Substitutions in a minibinder against a MarR family regulator

The target was a MarR family transcriptional regulator from Chloroflexota.

Target sequence: MPEAAASSKSTNEQIARRTLDIIPLVMRVMSAEMRHGTHGVAANHAPILGILEMRPHTLSELAERASVSAPTMSTTITTLEERGWVVRRRSETDRRVVWVEIAQPGRDALAVMQHDVQTRIAQLLTGLSTEQQTALVEGLTVLRDVFAAALEQDPILRKD

Starting binder sequence: GEEEARREYRRQLRELRRELYRLRREHRREMARAAEEAEGEEELEAVRDRAADIMIQAWMIDMLIDIAEQLKPEYYDAALELARRLIAEYRRM

Structure prediction before any mutation:
């Protein structure tokens, strides 16, 4: 390999390794914060709301993704529906199919949890110098842009 | 061609999601047994904390697989490597 190409490849491999190393650590921090629950969002409700925030699902799809029976998921959805967090809608093409969609109060509950996670991460960063903060923002912006181009439809980047 | 690569990629993602769900069921059973065997409130609370972590971690991996399904072909290998690593770490929980 040309020396310039080998050098560039080595740097990209280092960036990839560091990226892969950080993801599990971030997930552990997120899990710890979400475990405590805030504003009535229980640990078993947050995953359902998160899935529904990405797109509507049928009741059967939710049951499969949660590895529970359809009756169990129906009971859970009834609880969320009573809180105003989701709504049920019968399919017009197959009346045995029940669609579930997140409602605004459900999105609000999930946003509070997301904010709590962001706050916790910010607290972990309080020891950084201004120079370190600037470098981190620049690096994360570049990395986000690379992944956003890879994804074509990043729900986080496309939704406000 | 590219159509065949995309079908194979999505097949591999489906297999990884299936493995994730199998592991989640195994972890749930282990946590249920640990809860039955827990002695005192402190040990029971620790089991509940682990159970919550198991569910949240599985949820995060499930969502990352959803995102991976939308990637362009030049990123397939990297996405599969990441998903496999996350599932391997989840297995060890």
């Amino acid at each position: 390999m040309p020396e310039a190409a080998a050098s560039s490849k080595s740097t990209n491999e280092q960036i990839a390794r560091r990226t892969l190393d950080i993801i599990p650590l971030v997930m552990r921090v997120m899990s710890a914060e979400m475990r405590h629950g805030t504003h009535g969002v229980a640990a078993n409700h947050a995953p359902i709301l998160g899935i529904l925030e990405m797109r509507p699902h049928t009741l059967s799809e939710l049951a499969e993704r949660a590895s529970v029976s359809a009756p169990t998921m129906s009971t859970t959805i009834t609880t969320l529906e009573e809180r105003g967090w989701v709504v049920r809608r019968r399919s017009e093409t197959d009346r045995r199919v029940v669609w579930v969609e997140i409602a605004q109060p459900g999105r609000d509950a999930l946003a509070v949890m997301q904010h709590d996670v962001q706050t916790r991460i910010a607290q972990l960063l309080t020891g950084l110098s201004t120079e370190q903060q600037t470098a981190l923002v620049e690096g994360l912006t570049v990395l986000r842009d690379v992944f956003a181009a890879a994804l074509e439809q990043d729900p986080i980047l496309r939704k406000d | 061609g590219e159509e065949e690569a995309r079908r194979e990629y999505r097949r591999q993602l489906r297999e990884l999601r299936r493995e994730l769900y199998r592991l989640r069921r195994e972890h749930r059973r282990e946590m249920a047994r640990a809860a039955e065997e827990a002695e005192g409130e402190e040990e029971l609370e620790a089991v509940r904390d682990r159970a919550a972590d198991i569910m949240i971690q599985a949820w995060m991996i499930d969502m990352l697989i959803d995102i991976a399904e939308q990637l362009k072909p030049e990123y397939y290998d990297a996405a599969l490597e990441l998903a496999r690593r996350l599932i391997a770490e989840y297995r060890r929980m």

Nothing was tested in the laboratory, so all structures and effects on binding are a model's predictions.

The first candidate combined M60->R in binder helix 2 with Y75->M in helix 3, and it scored below the starting design, which remained the reference. M60 had rested against target M27 and M30, and Y75 against target A150, but the altered binder could not be placed reliably. A charged arginine among methionines was a plausible cause, although the loss of the tyrosine ring may also have mattered.

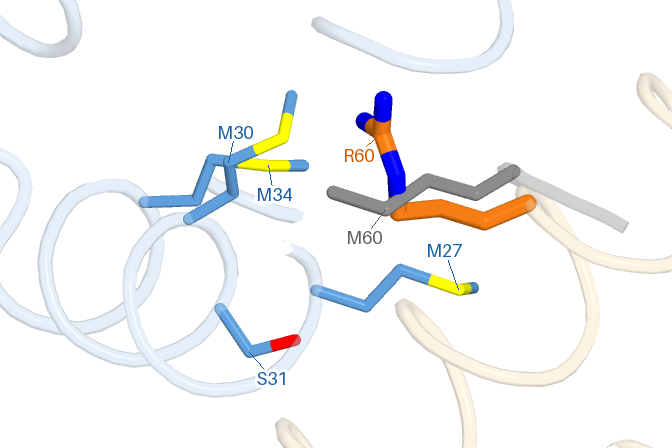
M60->R is shown with target M27, M30, S31 and M34, with the old side chain in gray, the new one in orange and target residues in blue. In every panel, a dashed line is a polar contact in that particular model; the text counts only contacts that most of the models share.

E81->L and R85->K, both in helix 3, left predicted affinity about the same and were not kept. L81 packed against target L20, which the glutamate had only grazed. K85 preserved the arginine's salt bridge to target D21 and added contact with target L20 and P24. Either positive side chain could therefore pair with D21, and the added packing brought no evident net benefit.

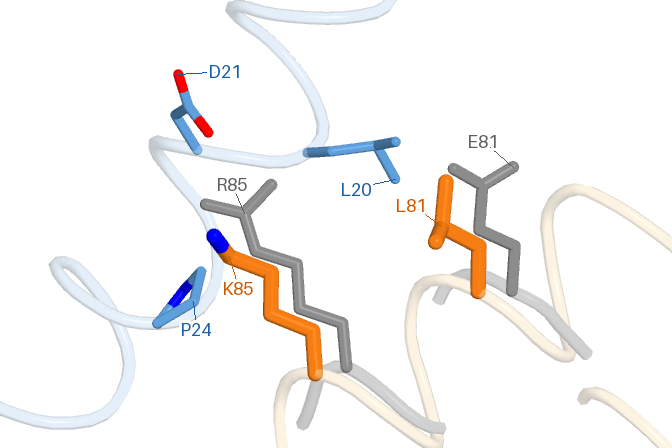
R85->K and E81->L are shown with target L20, D21 and P24.

With D53->L and M63->Y in helix 2, the candidate scored level with the reference, which was retained. The leucine gave up a salt bridge to target R35 and lay against target S31, while position 63 moved from target G50 to M54. Binder K72 gained a hydrogen bond to the target backbone and binder Q57 lost one. These gains and losses may have roughly cancelled.

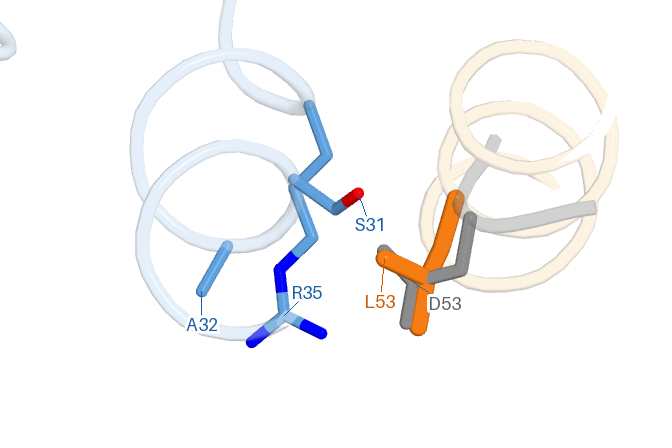
D53->L is shown with target S31, A32 and R35.

Pairing I56->A in helix 2 with E81->S in helix 3 made the design less likely to bind, by the model, and the pair was discarded. No dependable binding arrangement emerged. I56 had covered target S31 and M34, whereas E81 had scarcely reached target L20, so the loss of isoleucine's nonpolar bulk was the likelier explanation.

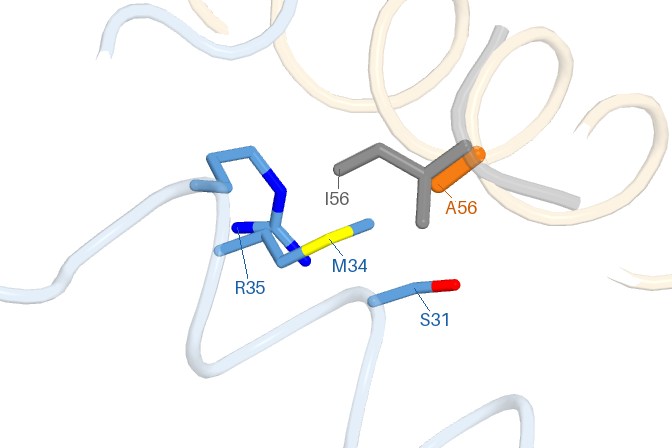
I56->A is shown with target S31, M34 and R35.

The candidate carrying R24->N in helix 1 and I61->P in helix 2 scored below the reference and was dropped. Its position on the target was uncertain. R24 had hydrogen-bonded to target S67 and the backbone of R65, a reach that the shorter asparagine may have lacked. I61 had only brushed target M27, but proline has no backbone NH and tends to disrupt a helix, so either substitution could have been responsible.

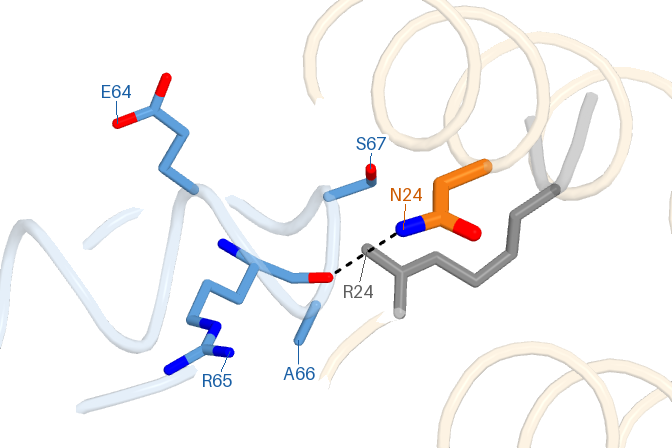
R24->N is shown with target E64, R65, A66 and S67.

Y21->W in helix 1 and A52->F in helix 2 gave a higher predicted affinity, and this candidate became the reference. Tyrosine had lain against target R65, and tryptophan extended that contact to E64. Alanine had touched only target R35, whereas phenylalanine also reached M34 and A43. Binder M63 additionally settled against target P47 and I51. The larger rings probably helped by covering more of the target, though their separate contributions were unresolved.

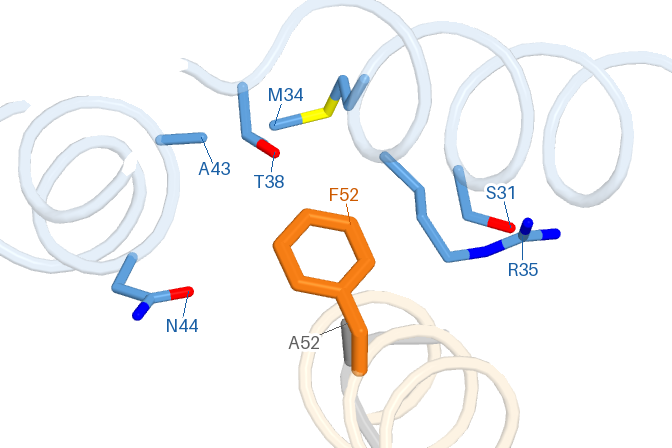
A52->F is shown with target S31, M34, R35, T38, A43 and N44.

Q70->R at the end of helix 2, together with L71->A in the following loop, scored above that reference and replaced it. Position 70 kept its backbone-to-backbone hydrogen bond with target E152. L71 had packed against target A150 and L151, while alanine made only glancing contact there. The contacts did not explain the gain, although a positive charge may have suited the acidic stretch around target E152 and D154.

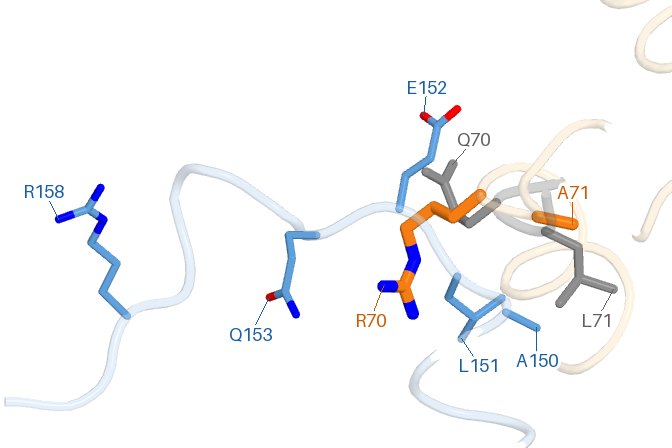
Q70->R and L71->A are shown with target A150, L151, E152, Q153 and R158.

Predicted affinity was far lower with R25->Y in helix 1 and E89->R in helix 3, and neither was kept. R25 had leaned on target S67, but the tyrosine found no lasting partner. R89 still lay against target P24, as the glutamate had, but brought a positive charge close to target R28. Repulsion there may have compounded the lost contact in helix 1.

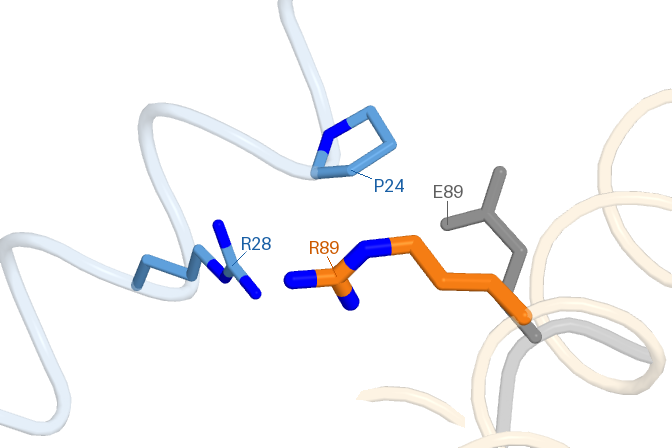
E89->R is shown with target P24 and R28.

A candidate with R25->S in helix 1 and R70->V in helix 2 scored below the reference and was set aside. The short serine hardly reached target S67. Valine retained the backbone bond to target E152 and packed against L151 and Q153, but removed a positive charge from that acidic region. Binder W59 also lost contact with target I48, I51 and R65, suggesting a wider shift that outweighed the new packing.

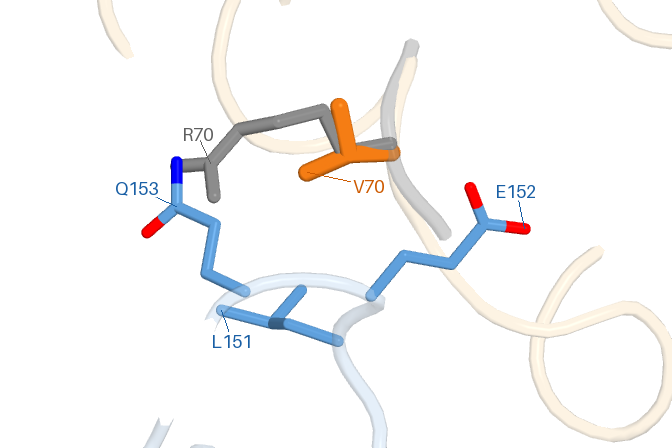
R70->V is shown with target L151, E152 and Q153.

R28->Y in helix 1 with D62->K in helix 2 was far less likely to bind, by the model, and the reference stood. The complex could not be modelled with confidence. Binder R28 had donated hydrogen bonds to the backbone of target A66 and S67, which tyrosine's single hydroxyl would struggle to reproduce. D62 had formed a salt bridge with target R65, and lysine presumably turned that attraction into repulsion.

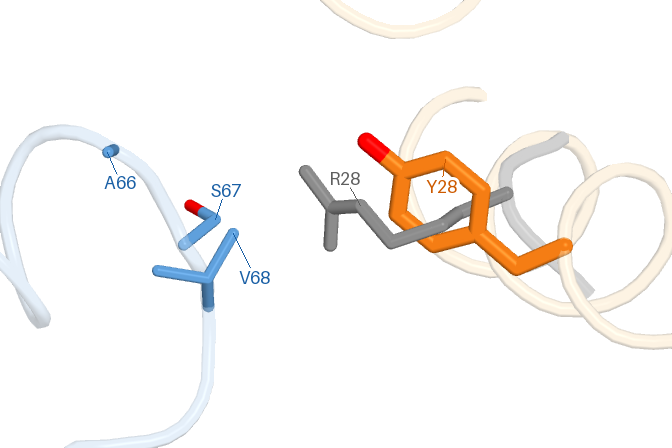
Binder R28->Y is shown with target A66, S67 and V68.

The helix 3 pair L82->S and L86->M scored far below the reference and was rejected. No reliable complex was obtained. L82 had packed against target L20 and I23, and L86 against target I23, P24 and M27. Methionine preserves much of leucine's character, so the small, polar serine was the more probable source of harm on this hydrophobic surface.

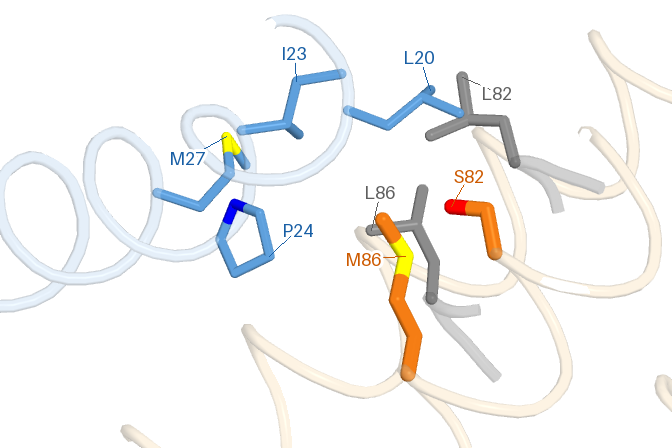
L86->M and L82->S are shown with target L20, I23, P24 and M27.

F52->W and R70->K, both in helix 2, lowered predicted affinity and were not carried forward. Tryptophan kept the phenylalanine's contacts, added target A42 and hydrogen-bonded to the backbone of target S31. Lysine kept the backbone bond to target E152 and formed a salt bridge with D154. These local gains did not account for the decline. In helix 1, however, binder R24 lost its hold on target R65 and A66, which may have offset them.

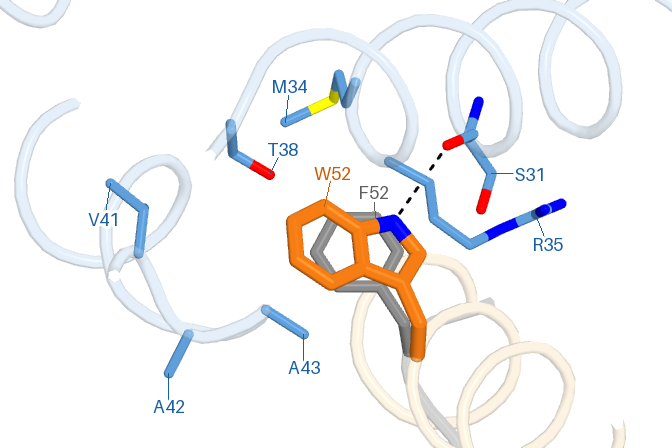
F52->W is shown with target S31, M34, R35, T38, V41, A42 and A43.

When L82->K in helix 3 was combined with M93->F at the binder's C-terminus, predicted affinity was far lower, and the candidate was dropped. The model found no convincing placement for it. M93 had made no persistent contact with the target, which pointed to the charged lysine facing target L20 and I23. This agreed with the serine result and suggested that position 82 needed a hydrophobic side chain.

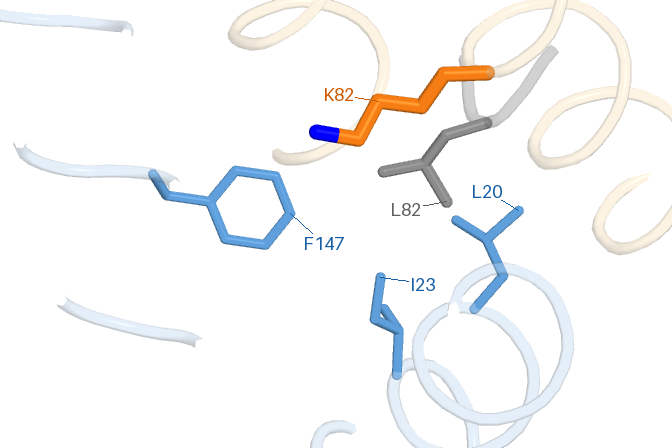
L82->K is shown with target L20, I23 and F147.

W59->Q and M60->A, neighbors in helix 2, together scored far below the reference, which was unchanged. The binding arrangement was again unresolved. W59 had spanned target P47, I48, I51, R65 and A66, and M60 had met target M27 and M30. A polar amide and a methyl group probably left too little nonpolar surface to fill the middle of the interface.

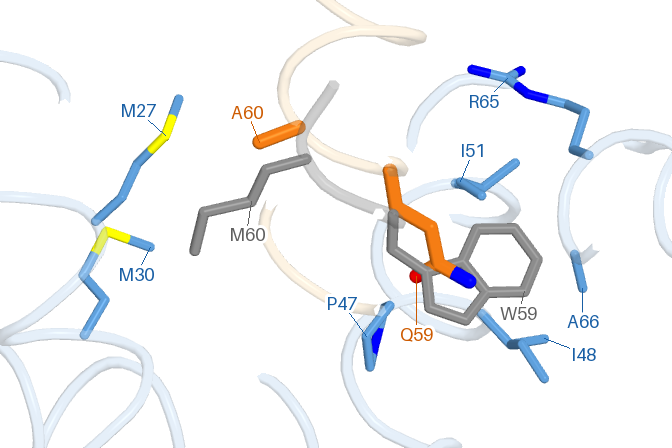
W59->Q and M60->A are shown with target M27, M30, P47, I48, I51, R65 and A66.

With W59->G in helix 2 and A71->L in the loop, the binder was less likely to bind, by the model, and both were discarded. Glycine, which also favors helices poorly, kept only a faint contact with target P47 out of the tryptophan's broad footprint. The restored leucine just skimmed target L151. A complex was still predicted without W59, hinting that M60->A had contributed to the preceding, larger drop.

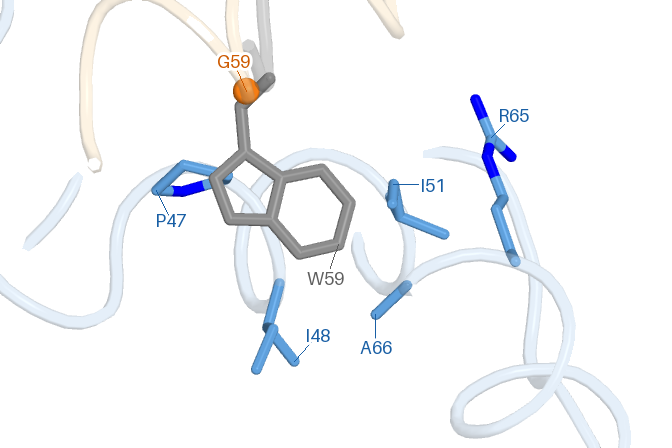
W59->G is shown with target P47, I48, I51, R65 and A66.

The candidate with W21->R in helix 1 and A78->W in helix 3 scored above the reference and took its place. W21 had lain against target E64 and R65, whereas arginine formed a salt bridge with E64 and a hydrogen bond to its backbone. A78 had not engaged the target, but tryptophan reached target T19, L20, I23 and F147, extending the hydrophobic contact beside binder L82. Both the charge pairing and the new packing were plausible contributors.

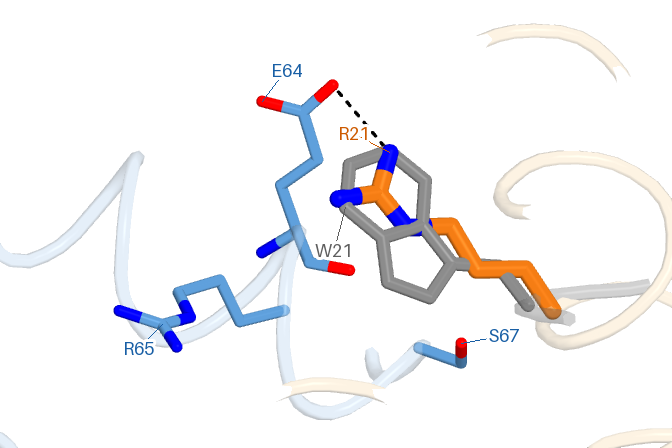
W21->R is shown with target E64, R65 and S67.

Predicted affinity was lower after R21->V in helix 1 and D66->I in helix 2, so the reference was kept. Valine lost the interactions with target E64, leaving a backbone hydrogen bond to target S67. Isoleucine packed against target M54 and R65, where the aspartate had by then made little contact. Binder R17 also came near the like charge of target R65. The new packing apparently did not compensate for the less favorable electrostatics.

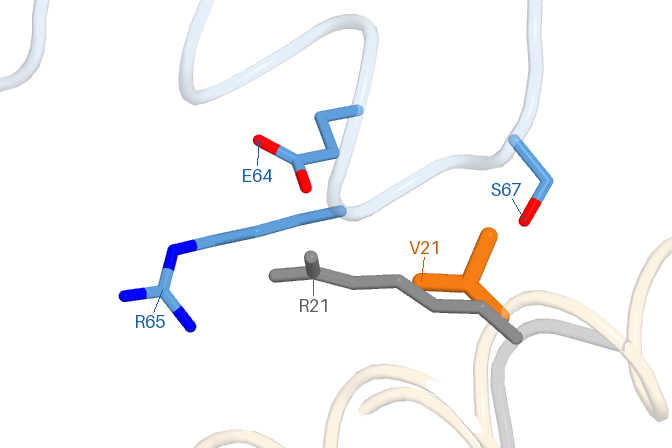
R21->V is shown with target E64, R65 and S67.

R21->Y in helix 1 and F52->A in helix 2 restored two starting residues, and the candidate scored far below the reference and was not adopted. Tyrosine lay against target R65 with no salt bridge to E64. Alanine kept contact with target R35 but lost M34, A43 and N44. The result supported the joint value of arginine and phenylalanine at these positions without separating their effects.

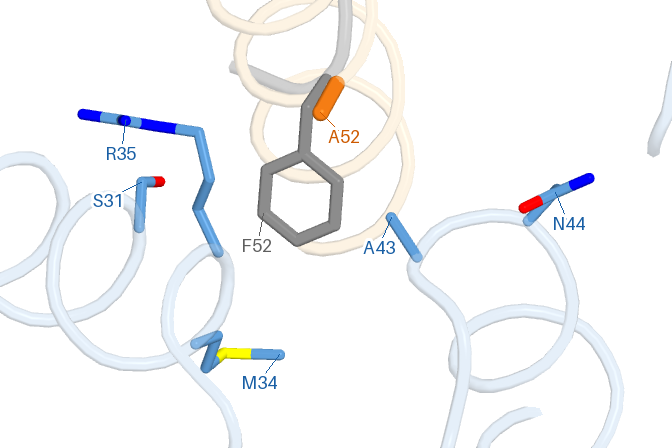
F52->A is shown with target S31, M34, R35, A43 and N44.

The best design overall was thus the reference established by W21->R and A78->W. It differed from the start by Y21->R, A52->F, Q70->R, L71->A and A78->W. Its predicted affinity was far higher than that of the start, and its interface was modelled with confidence.

Final binder sequence: GEEEARREYRRQLRELRRELRRLRREHRREMARAAEEAEGEEELEAVRDRAFDIMIQAWMIDMLIDIAERAKPEYYDWALELARRLIAEYRRM

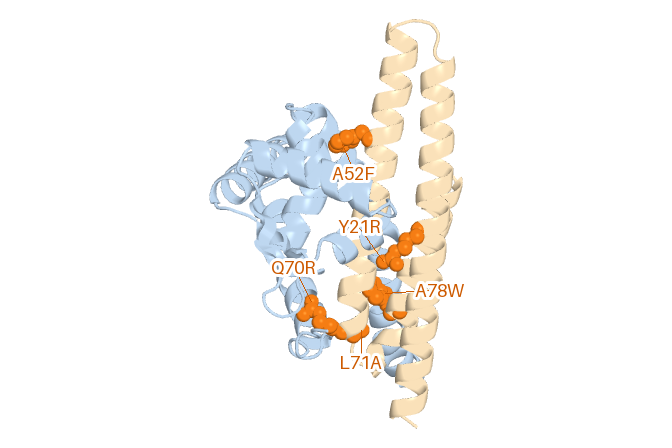
The final complex is shown with the target in pale blue, the binder in pale orange and the side chains that differ from the start as orange spheres.

Taken together, the predictions favored a broad hydrophobic face, although the paired substitutions left each position's share an inference. In binder helix 2, this meant phenylalanine at 52 against target M34, R35 and A43, isoleucine at 56 beside target M34, tryptophan at 59 over target P47, I48 and I51, and methionine at 60 against target M27 and M30. In helix 3, it meant tryptophan at 78 and leucines at 82 and 86 along the target surface formed by L20, I23, P24 and M27.

Around that face, the predictions favored complementary charges and long hydrogen-bond donors. Binder R21 paired with target E64, while binder R24 and R28 bonded to the target backbone from R65 to S67. Binder D62 and E89 paired with target R65 and R28, respectively, and arginine or lysine at 85 met target D21. Binder R70, next to a small residue at 71, reached target D154 in the final model. The predictions argued against small or polar replacements in the hydrophobic face, positive charges at 62 or 89, and proline within helix 2. Extra contact alone was not enough, since the candidate with tryptophan at 52 touched more of the target at that site yet scored below its reference.